Antibody variants against a PqqD family protein

The target is a PqqD family protein from Bradyrhizobium: MALTTTVPQLISQQFDSEVVLANYQNGVYYNLDGSAAQIWLGLKANRTVEEIARALADTTGDDPASIAQAVQAFTDSMLAEGLIAEGTADARLETWAPVLSGAFVTPEFQRFDNLRELLLMDPVHDAGEEGWPLREPHDG

The starting antibody Fv, numbered sequentially along each chain, is: VH: EVQLQQSGPELVKPGASVKISCKASGYDFTRYFMNWVKQSHGKNLEWIGLIRPKKGNARYNQKFKGKATLTVDKSSRTAYMELLSLTSEDSAVYYCARMTYFVTSLDVWGAGTTVTVSS VL: DIQMTQTTSSLSASLGDRVTISCRASQDVEYYLHWYQQKPDGTVNLLIFYSFILQSGVPSRFSGSGSGTDYSLTISNLEQEDIATYFCQQGYYSPATFGGGTKLEIK

The predicted pose of the binder on its target:
């Protein structure tokens, strides 16, 4: 069964190198940074756990076996938390590669129970062109 | 109380410019994007563009590039839209509306500014 | 640009009725579909955002649903104050785009 990042009741937004996931069913939001954000973005690009782990190992130069174990464990934790689901895969992006600086850090998500405060906040890291609320069309 | 107060109606001649204002109160002006929306003939709504008040940079619907210029004055919490080279097709009601970054809805709207272009 | 279609331009219903207003996007908008009410005096209010989330202060007789390209607004137990024009808006892709509106009248 393929994994999907398209989960009902869950809004996602990317801020530079971070991803925020907001669950409107239970009022919880999550912050993913570093390797956690890149794993989630890789799943969104319809990459397998194995493809993501390989790309992270190539990018960081760290131990492939340790990275593969960490990616699988993080994927399992996201599935258990309802941040991803089993289902029809997301559309496969033609190109995707992780964007990381430095060594591989064990991925984790931070969980917060104050979603309404998030929805009213200015983007924390809005310094460049990426900090716009509306996306540019894929073929536009 | 969150409010967007727009400047009053404008009657202008073809070829002129007009600058309309939208003063924000009751919230942190720099936490939301300010948007402008054109309503033609009491019906069709068209998004003109938005501006980030914190930095003063804007993005535009391609249809309005060269027609509209968006600016802000943070100290007075006021957004402005200037419309250039007016024609009768620019006659409309213009709304300002703020956008939440995360969900992109327009959660608070001004009352609108009627611009009438006539000879 | 994403085209937003509201096929019903006007609609008449009785007080107490349930009505459903449809909105179709030309492409998947990932639940970034928002509903607005424009009163006859021109006042615009956000009703529903992200397809199904009720804006604070909006009566619970309003609800939204849909995903992908097909979305709807449901108003149950119509009241006199619901006389308005209702617009959908996608907020996923630039430029943001609106449906043509559905004018609701009470018989």
């Amino acid at each position: 069964m393929a994994l999907t990042t398209t989960v009902p009741q869950l809004i996602s937004q990317q801020f530079d190198s971070e991803v925020v996931l907001a669950n409107y069913q239970n009022g919880v939001y999550y912050n993913l940074d570093g390797s956690a954000a890149q794993i989630w973005l890789g799943l969104k690009a319809n990459r397998t756990v194995e493809e993501i782990a390989r790309a992270l190992a190539d990018t960081t130069g760290d131990d492939p076996a340790s990275i593969a174990q960490a990616v699988q464990a993080f994927t399992d934790s996201m599935l258990a938390e309802g941040l991803i689901a089993e289902g029809t895969a997301d559309a496969r992006l033609e190109t995707w590669a992780p964007v990381l600086s430095g060594a591989f850090v064990t991925p984790e998500f931070q969980r917060f129970d104050n979603l309404r405060e998030l929805l009213l906040m200015d983007p924390v890291h809005d310094a460049g062109e990426e900090g716009w609320p509306l996306r540019e069309p894929h073929d536009g | 109380e969150v409010q967007l107060q727009q400047s009053g109606p404008e009657l202008v001649k073809p070829g002129a410019s007009v600058k309309i204002s939208c003063k924000a109160s009751g919230y942190d002006f720099t936490r939301y994007f300010m948007n402008w929306v054109k309503q033609s003939h009491g019906k069709n709504l068209e998004w003109i563009g938005l501006i980030r008040p914190k930095k003063g940079n804007a993005r535009y619907n391609q249809k309005f590039k060269g027609k509209a210029t968006l600016t802000v004055d943070k100290s007075s919490r006021t957004a402005y839209m200037e419309l250039l080279s007016l024609t009768s097709e620019d006659s409309a009601v213009y709304y300002c509306a703020r956008m939440t970054y995360f969900v992109t809805s327009l959660d608070v709207w001004g009352a609108g500014t009627t611009v009438t272009v006539s000879s | 640009d994403i085209q937003m279609t509201q096929t019903t331009s006007s609609l008449s219903a009785s007080l107490g009725d349930r009505v459903t207003i449809s909105c179709r996007a030309s492409q998947d908008v990932e639940y970034y579909l928002h509903w607005y009410q424009q009163k006859p005096d021109g006042t615009v209010n956000l009703l529903i955002f992200y397809s199904f989330i009720l804006q604070s202060g909006v009566p619970s007789r309003f609800s939204g649903s849909g995903s992908g390209t097909d979305y709807s607004l449901t108003i149950s137990n119509l009241e006199q104050e619901d006389i308005a024009t209702y617009f959908c808006q996608q907020g996923y892709y630039s430029p943001a785009t609106f449906g043509g509106g559905t004018k609701l009248e009470i018989k």

Every structure and effect on binding described here comes from computation, not experiment.

1. Does heavy Y101L+F102W reduce how well the binder holds onto the target? No, the predicted hold is about the same. In CDR-H3, Tyr101 lies against the target's Phe15, Pro123 and Gly131 to Pro133, whereas leucine only grazes the surface. Trp102 loses some of phenylalanine's hydrophobic contacts but gains a backbone hydrogen bond to target Gln13, so gains and losses may cancel. The starting design remains the template, the best design so far.

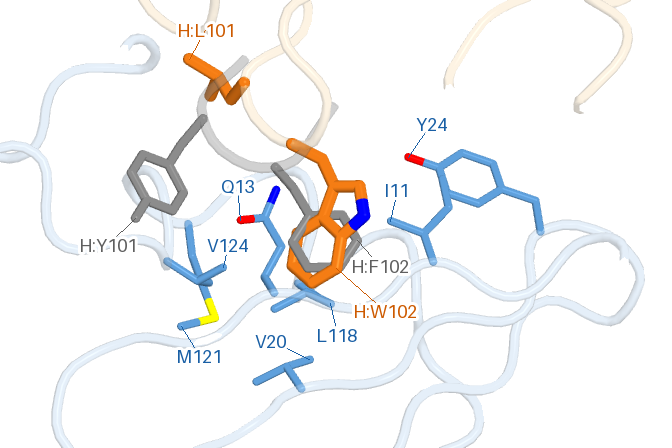
Heavy Y101L+F102W near target Ile11, Gln13, Val20 and Leu118, with old side chains gray, new ones orange and target residues blue. Dashes in these pictures mark polar contacts in a single prediction; a bond that most other predictions lack is treated as absent in the text.

2. Consider heavy L50F+M99E with light Y31P. Does it raise, lower or preserve predicted binding? It lowers it, and no reliable pose emerges. In the template, heavy Leu50 meets target Trp132 and Pro133, heavy Met99 meets Pro133 and Leu134, and light Tyr31 has no stable contact. Extra bulk or a charge may suit this nonpolar loop poorly, though proline could also distort CDR-L1.

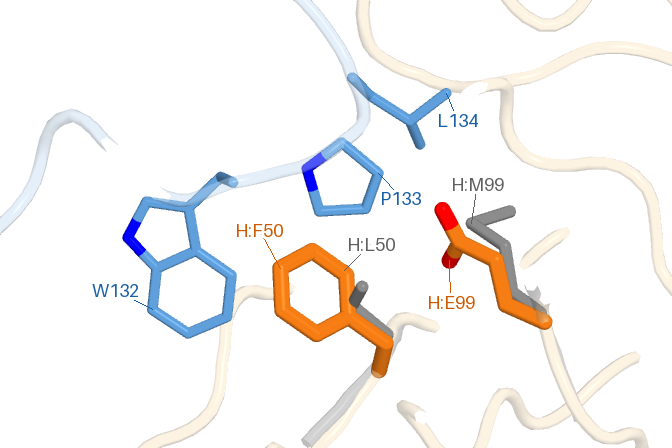
Heavy L50F+M99E, laid onto the earlier pose, beside target Trp132, Pro133 and Leu134.

3. Would you expect heavy R52Q+R59N+V103L to loosen the hold? Yes, the modelled hold loosens, and the placement becomes uncertain. Both CDR-H2 arginines rest on target Trp132 in the template. Arg52 also hydrogen-bonds to the Gly131 backbone, and Arg59 forms salt bridges with Glu129 and Glu136. Losing long, positive side chains beside an acidic loop is a plausible cause, although the edit at lightly touching Val103 may contribute.

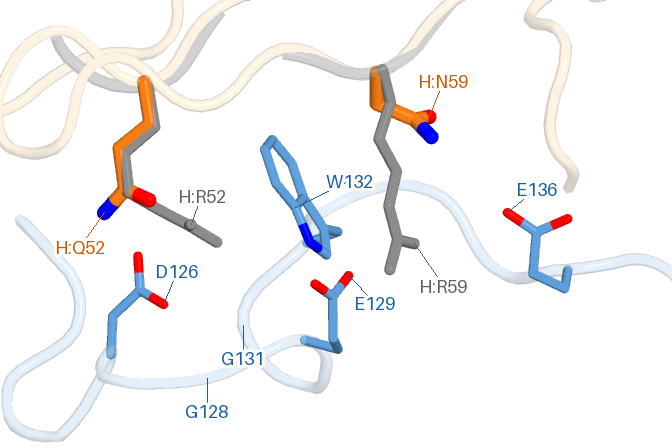
Heavy R52Q+R59N, laid onto the earlier pose, near target Glu129, Gly131, Trp132 and Glu136.

4. Does heavy Y101W with light E30D+Y32F weaken the hold? No, it is predicted to become firmer. Heavy Trp101 leaves target Gly131 and Trp132 for Leu118 and Met121, hydrogen-bonding to their backbones. In CDR-L1, Asp30 forms a salt bridge with target Lys44 that glutamate did not, while Phe32 trades tyrosine's hydrogen bond to the Ser12 backbone for packing against Gln13. Any of the three could be responsible. This variant becomes the template.

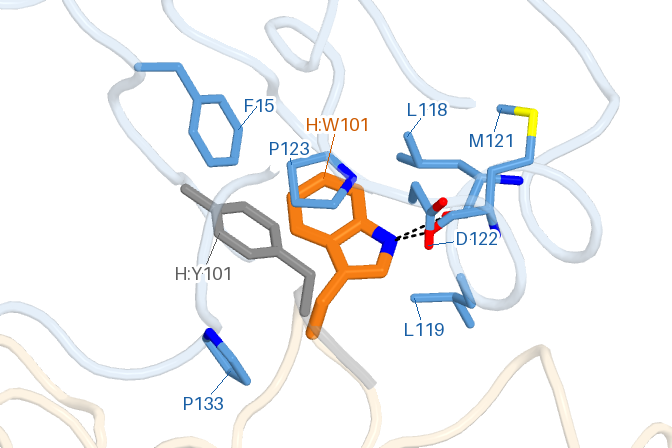
Heavy Y101W among target Phe15, Leu118, Met121, Pro123 and Pro133.

5. Consider heavy R31Q with light Y50E+F52L. Does predicted binding rise, fall or hold steady? It falls sharply, leaving no dependable pose. In the template, heavy Arg31 contacts target Leu120, light Phe52 covers Thr6 and Pro8, and light Tyr50 rests on Ile11 while hydrogen-bonding to the Ser12 backbone. A carboxylate beside Ile11 may be costly, but the edits cannot be judged separately.

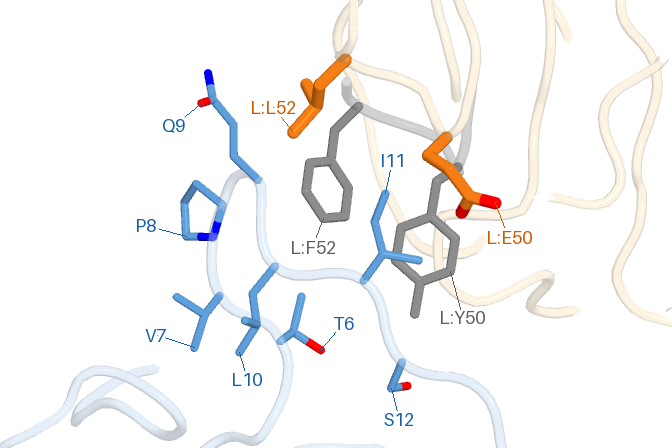
Light Y50E+F52L along target Thr6 to Ser12.

6. Would you expect light Y31F to loosen the hold? No, the computed hold is essentially unchanged. Phenylalanine loses the hydrogen bond to target Thr6 but still packs against it, suggesting that the hydroxyl adds little. The template keeps Tyr31.

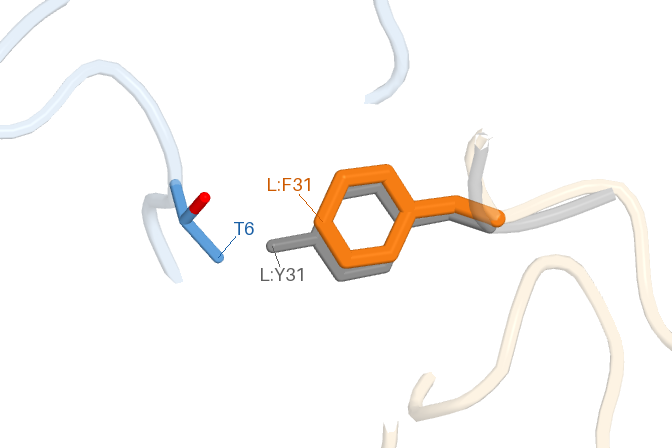
Light Y31F beside target Thr6.

7. Does heavy R31N reduce the binder's grip? No, the predicted grip becomes firmer. This CDR-H1 position still touches target Leu120 but loses its hydrogen bond to that residue's backbone, and heavy Trp101 loses packing against target Met121 and Pro133. These contacts do not explain the gain. Asn31 joins the template.

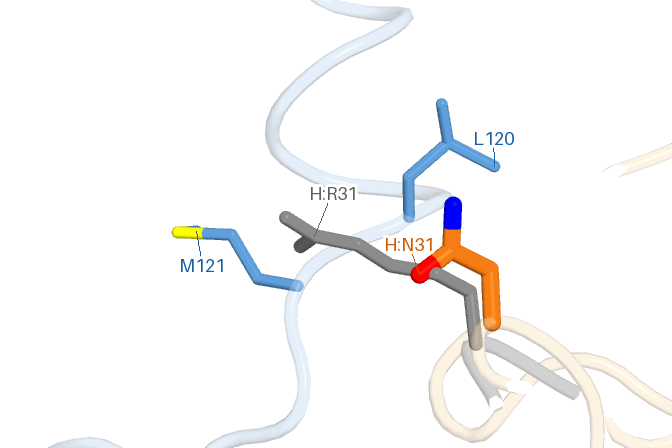
Heavy R31N beside target Leu120 and Met121.

8. Consider light F52S. Does it raise, lower or preserve predicted binding? It raises it greatly. In CDR-L2, phenylalanine lies against target Thr6 and Pro8, whereas serine merely brushes Gln9. Light Ile53 regains contact with target Tyr24 and heavy Trp101 with Met121, although heavy Arg52 loses its bond to Gly131. Removing the ring may let the binder settle better overall. Ser52 is carried forward.

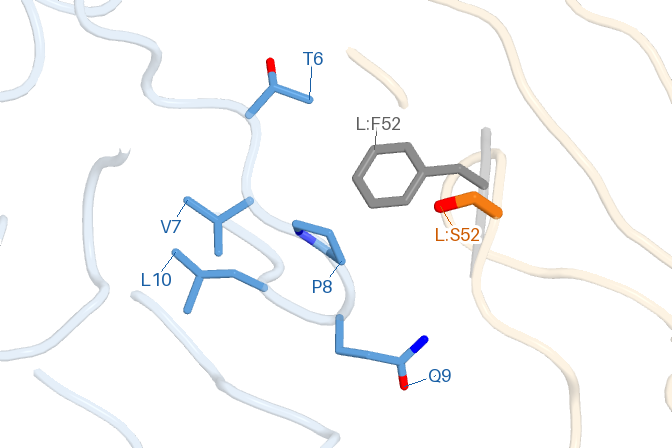
Light F52S along target Thr6 to Leu10.

9. Would you expect heavy Y32D+T104I to loosen the hold? Yes, the modelled hold loosens greatly, with no trustworthy pose. In the template, heavy Tyr32 lies against target Leu120, and heavy Thr104 against Pro133 and Leu134. Aspartate may put charge on a greasy patch, isoleucine may crowd a snug space, or both.

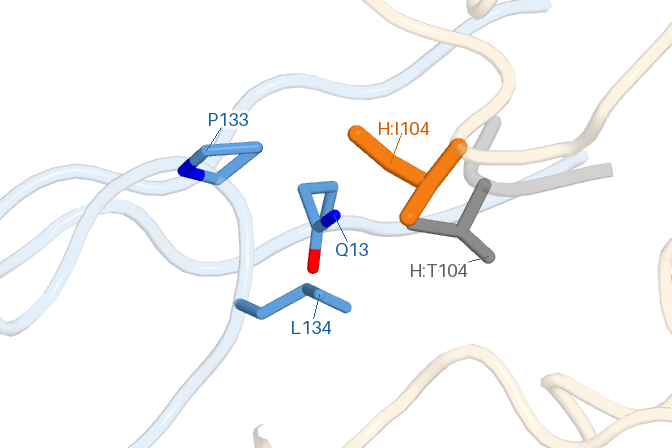
Heavy T104I near target Gln13, Pro133 and Leu134.

10. Does light F32W weaken the hold? No, the predicted hold barely moves. The larger ring keeps target Gln13 and reaches Ile11. Elsewhere, heavy Lys55 gains a salt bridge with target Asp126, while heavy Phe102 loses its backbone hydrogen bond to Gln13. Either ring seems to fit, and Phe32 stays.

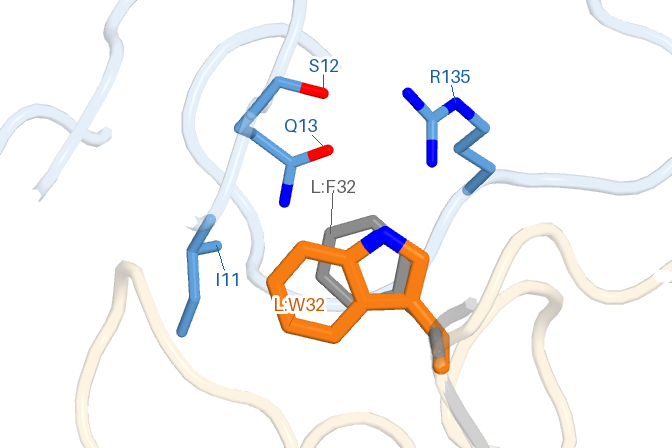
Light F32W near target Ile11, Ser12 and Gln13.

11. Consider heavy W101Y. Does predicted binding rise, fall or hold steady? It falls. Tyrosine returns to target Gly131, Trp132 and Pro133, giving up tryptophan's packing and backbone hydrogen bonds at Leu118 and Met121. Heavy Arg52 also swaps its salt bridge with target Asp122 and contact with Val124 for the bond to Gly131. This reversal isolates tryptophan's benefit, probably from its broad ring and hydrogen-bonding NH, and the template retains it.

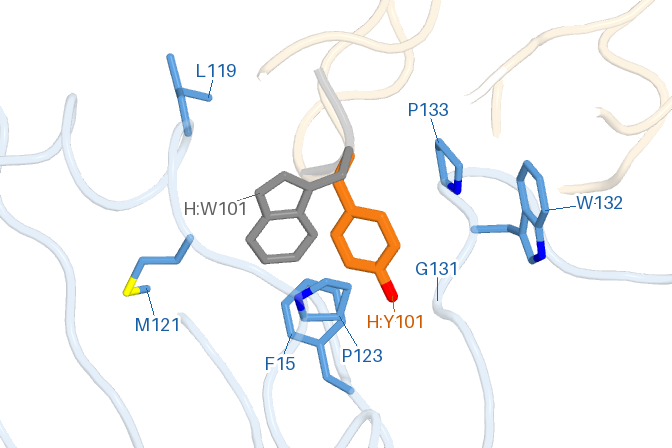
Heavy W101Y among target Phe15, Met121, Pro123 and Gly131 to Pro133.

12. Would you expect heavy N31S to loosen the hold? No, the computed hold is much the same. Serine touches target Leu120 just as asparagine does, so a short, neutral polar side chain appears sufficient. Asn31 stays.

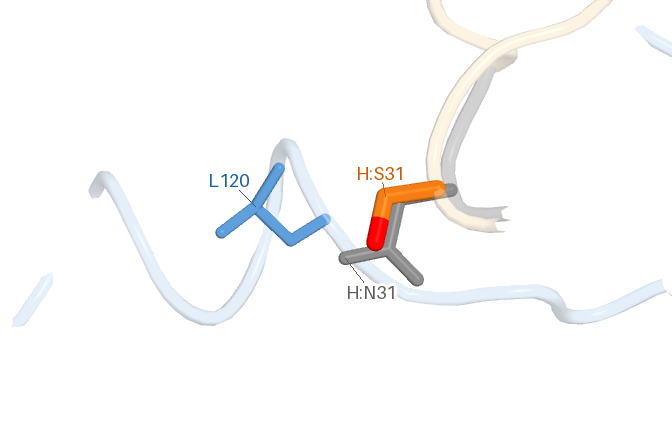
Heavy N31S beside target Leu120.

13. Does light Y50H reduce the binder's grip? No, the predicted grip is largely unaffected. Histidine loses the hydrogen bond to the target's Ser12 backbone but stays against Ile11, which light Phe32 now also reaches. A ring covering Ile11 may matter more than that bond. The template keeps Tyr50.

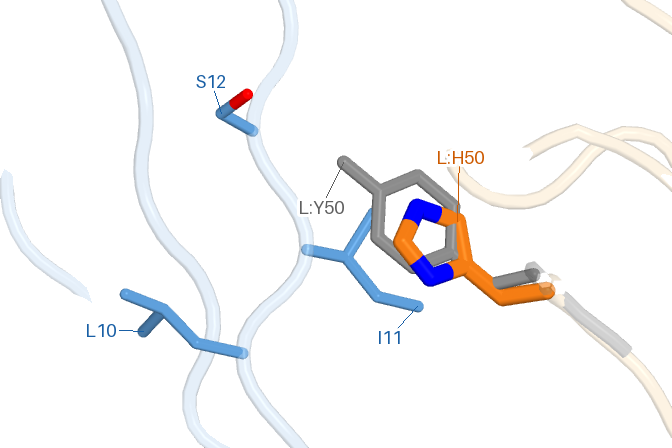
Light Y50H near target Leu10, Ile11 and Ser12.

14. Consider heavy R52N+F102L with light F32H. Does it raise, lower or preserve predicted binding? It lowers it sharply. Heavy Asn52 loses arginine's salt bridge with target Asp122 and its packing against Val124 and Trp132. Heavy Leu102 no longer reaches target Phe15, Val20, Ala22 or Leu118. Light His32 adds a hydrogen bond to target Gln13. The shortened heavy-chain side chains are the likeliest causes, though neither is tested alone.

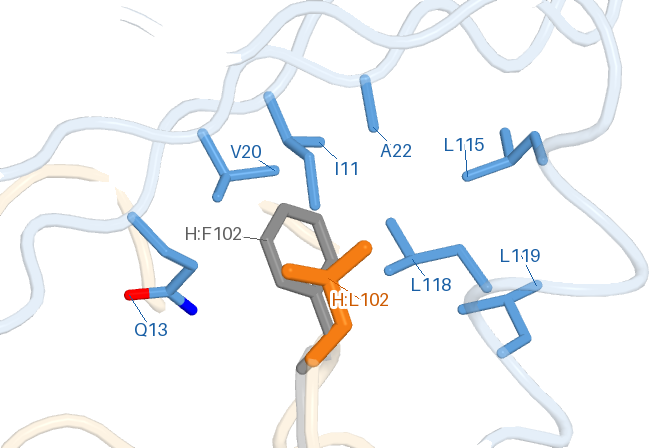
Heavy F102L among target Ile11, Gln13, Val20, Ala22, Leu118 and Leu119.

15. Would you expect heavy T100I with light Y93W to loosen the hold? No, the modelled hold tightens. Heavy Ile100, like threonine, only skims target Leu119, and Trp93 in CDR-L3 lies against target Arg135 as tyrosine does. Heavy Val103 now packs against target Ile11 and Tyr24, while heavy Trp101 loses its bond to Met121. A broader ring against arginine or a better-seated CDR-H3 could explain the gain. Both edits enter the template.

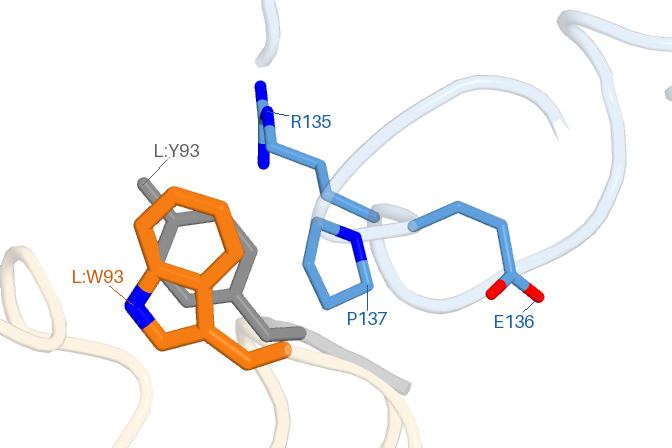
Light Y93W beside target Arg135, Glu136 and Pro137.

The best design overall carries heavy R31N+T100I+Y101W and light E30D+Y32F+F52S+Y93W, and is predicted to bind far better than the start: VH: EVQLQQSGPELVKPGASVKISCKASGYDFTNYFMNWVKQSHGKNLEWIGLIRPKKGNARYNQKFKGKATLTVDKSSRTAYMELLSLTSEDSAVYYCARMIWFVTSLDVWGAGTTVTVSS VL: DIQMTQTTSSLSASLGDRVTISCRASQDVDYFLHWYQQKPDGTVNLLIFYSSILQSGVPSRFSGSGSGTDYSLTISNLEQEDIATYFCQQGYWSPATFGGGTKLEIK

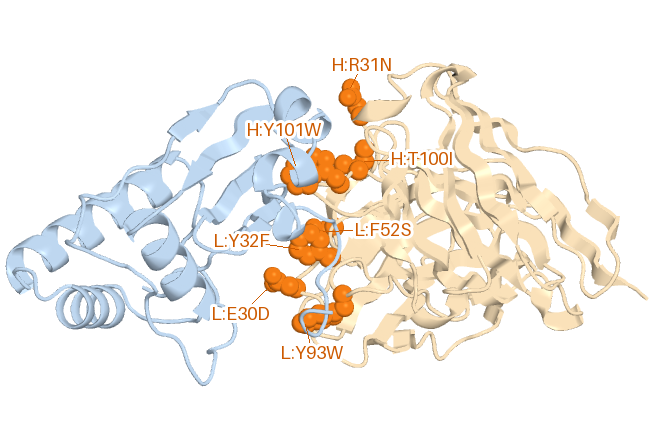
The final complex, with the target pale blue, the binder pale orange and side chains that differ from the start as orange spheres.

The predictions favor large aromatics in CDR-H3. Heavy Trp101 covers target Phe15, Leu118, Leu119 and Pro123 and bonds to the helix backbone, while heavy Phe102 fills the hydrophobic patch around target Ile11, Val20 and Ala22. The best design also keeps heavy Arg52 and Arg59 against target Trp132 and nearby acidic residues, and uncharged heavy Leu50, Met99 and Thr104 against target Pro133 and Leu134. Light Tyr92 and Ser94 pair with the backbone of target Arg135, beside light Trp93.

At the edges, the predictions favor small polar residues at light 52 and heavy 31, accept more than one ring type at light 31, 32 and 50, and accommodate light Asp30 opposite target Lys44. They argue against phenylalanine at light 52 and tyrosine at heavy 101. Less certainly, since those edits come in groups, they discourage shortening heavy Arg52, Arg59 or Phe102, and placing acids against nonpolar surface at heavy 32, heavy 99 or light 50.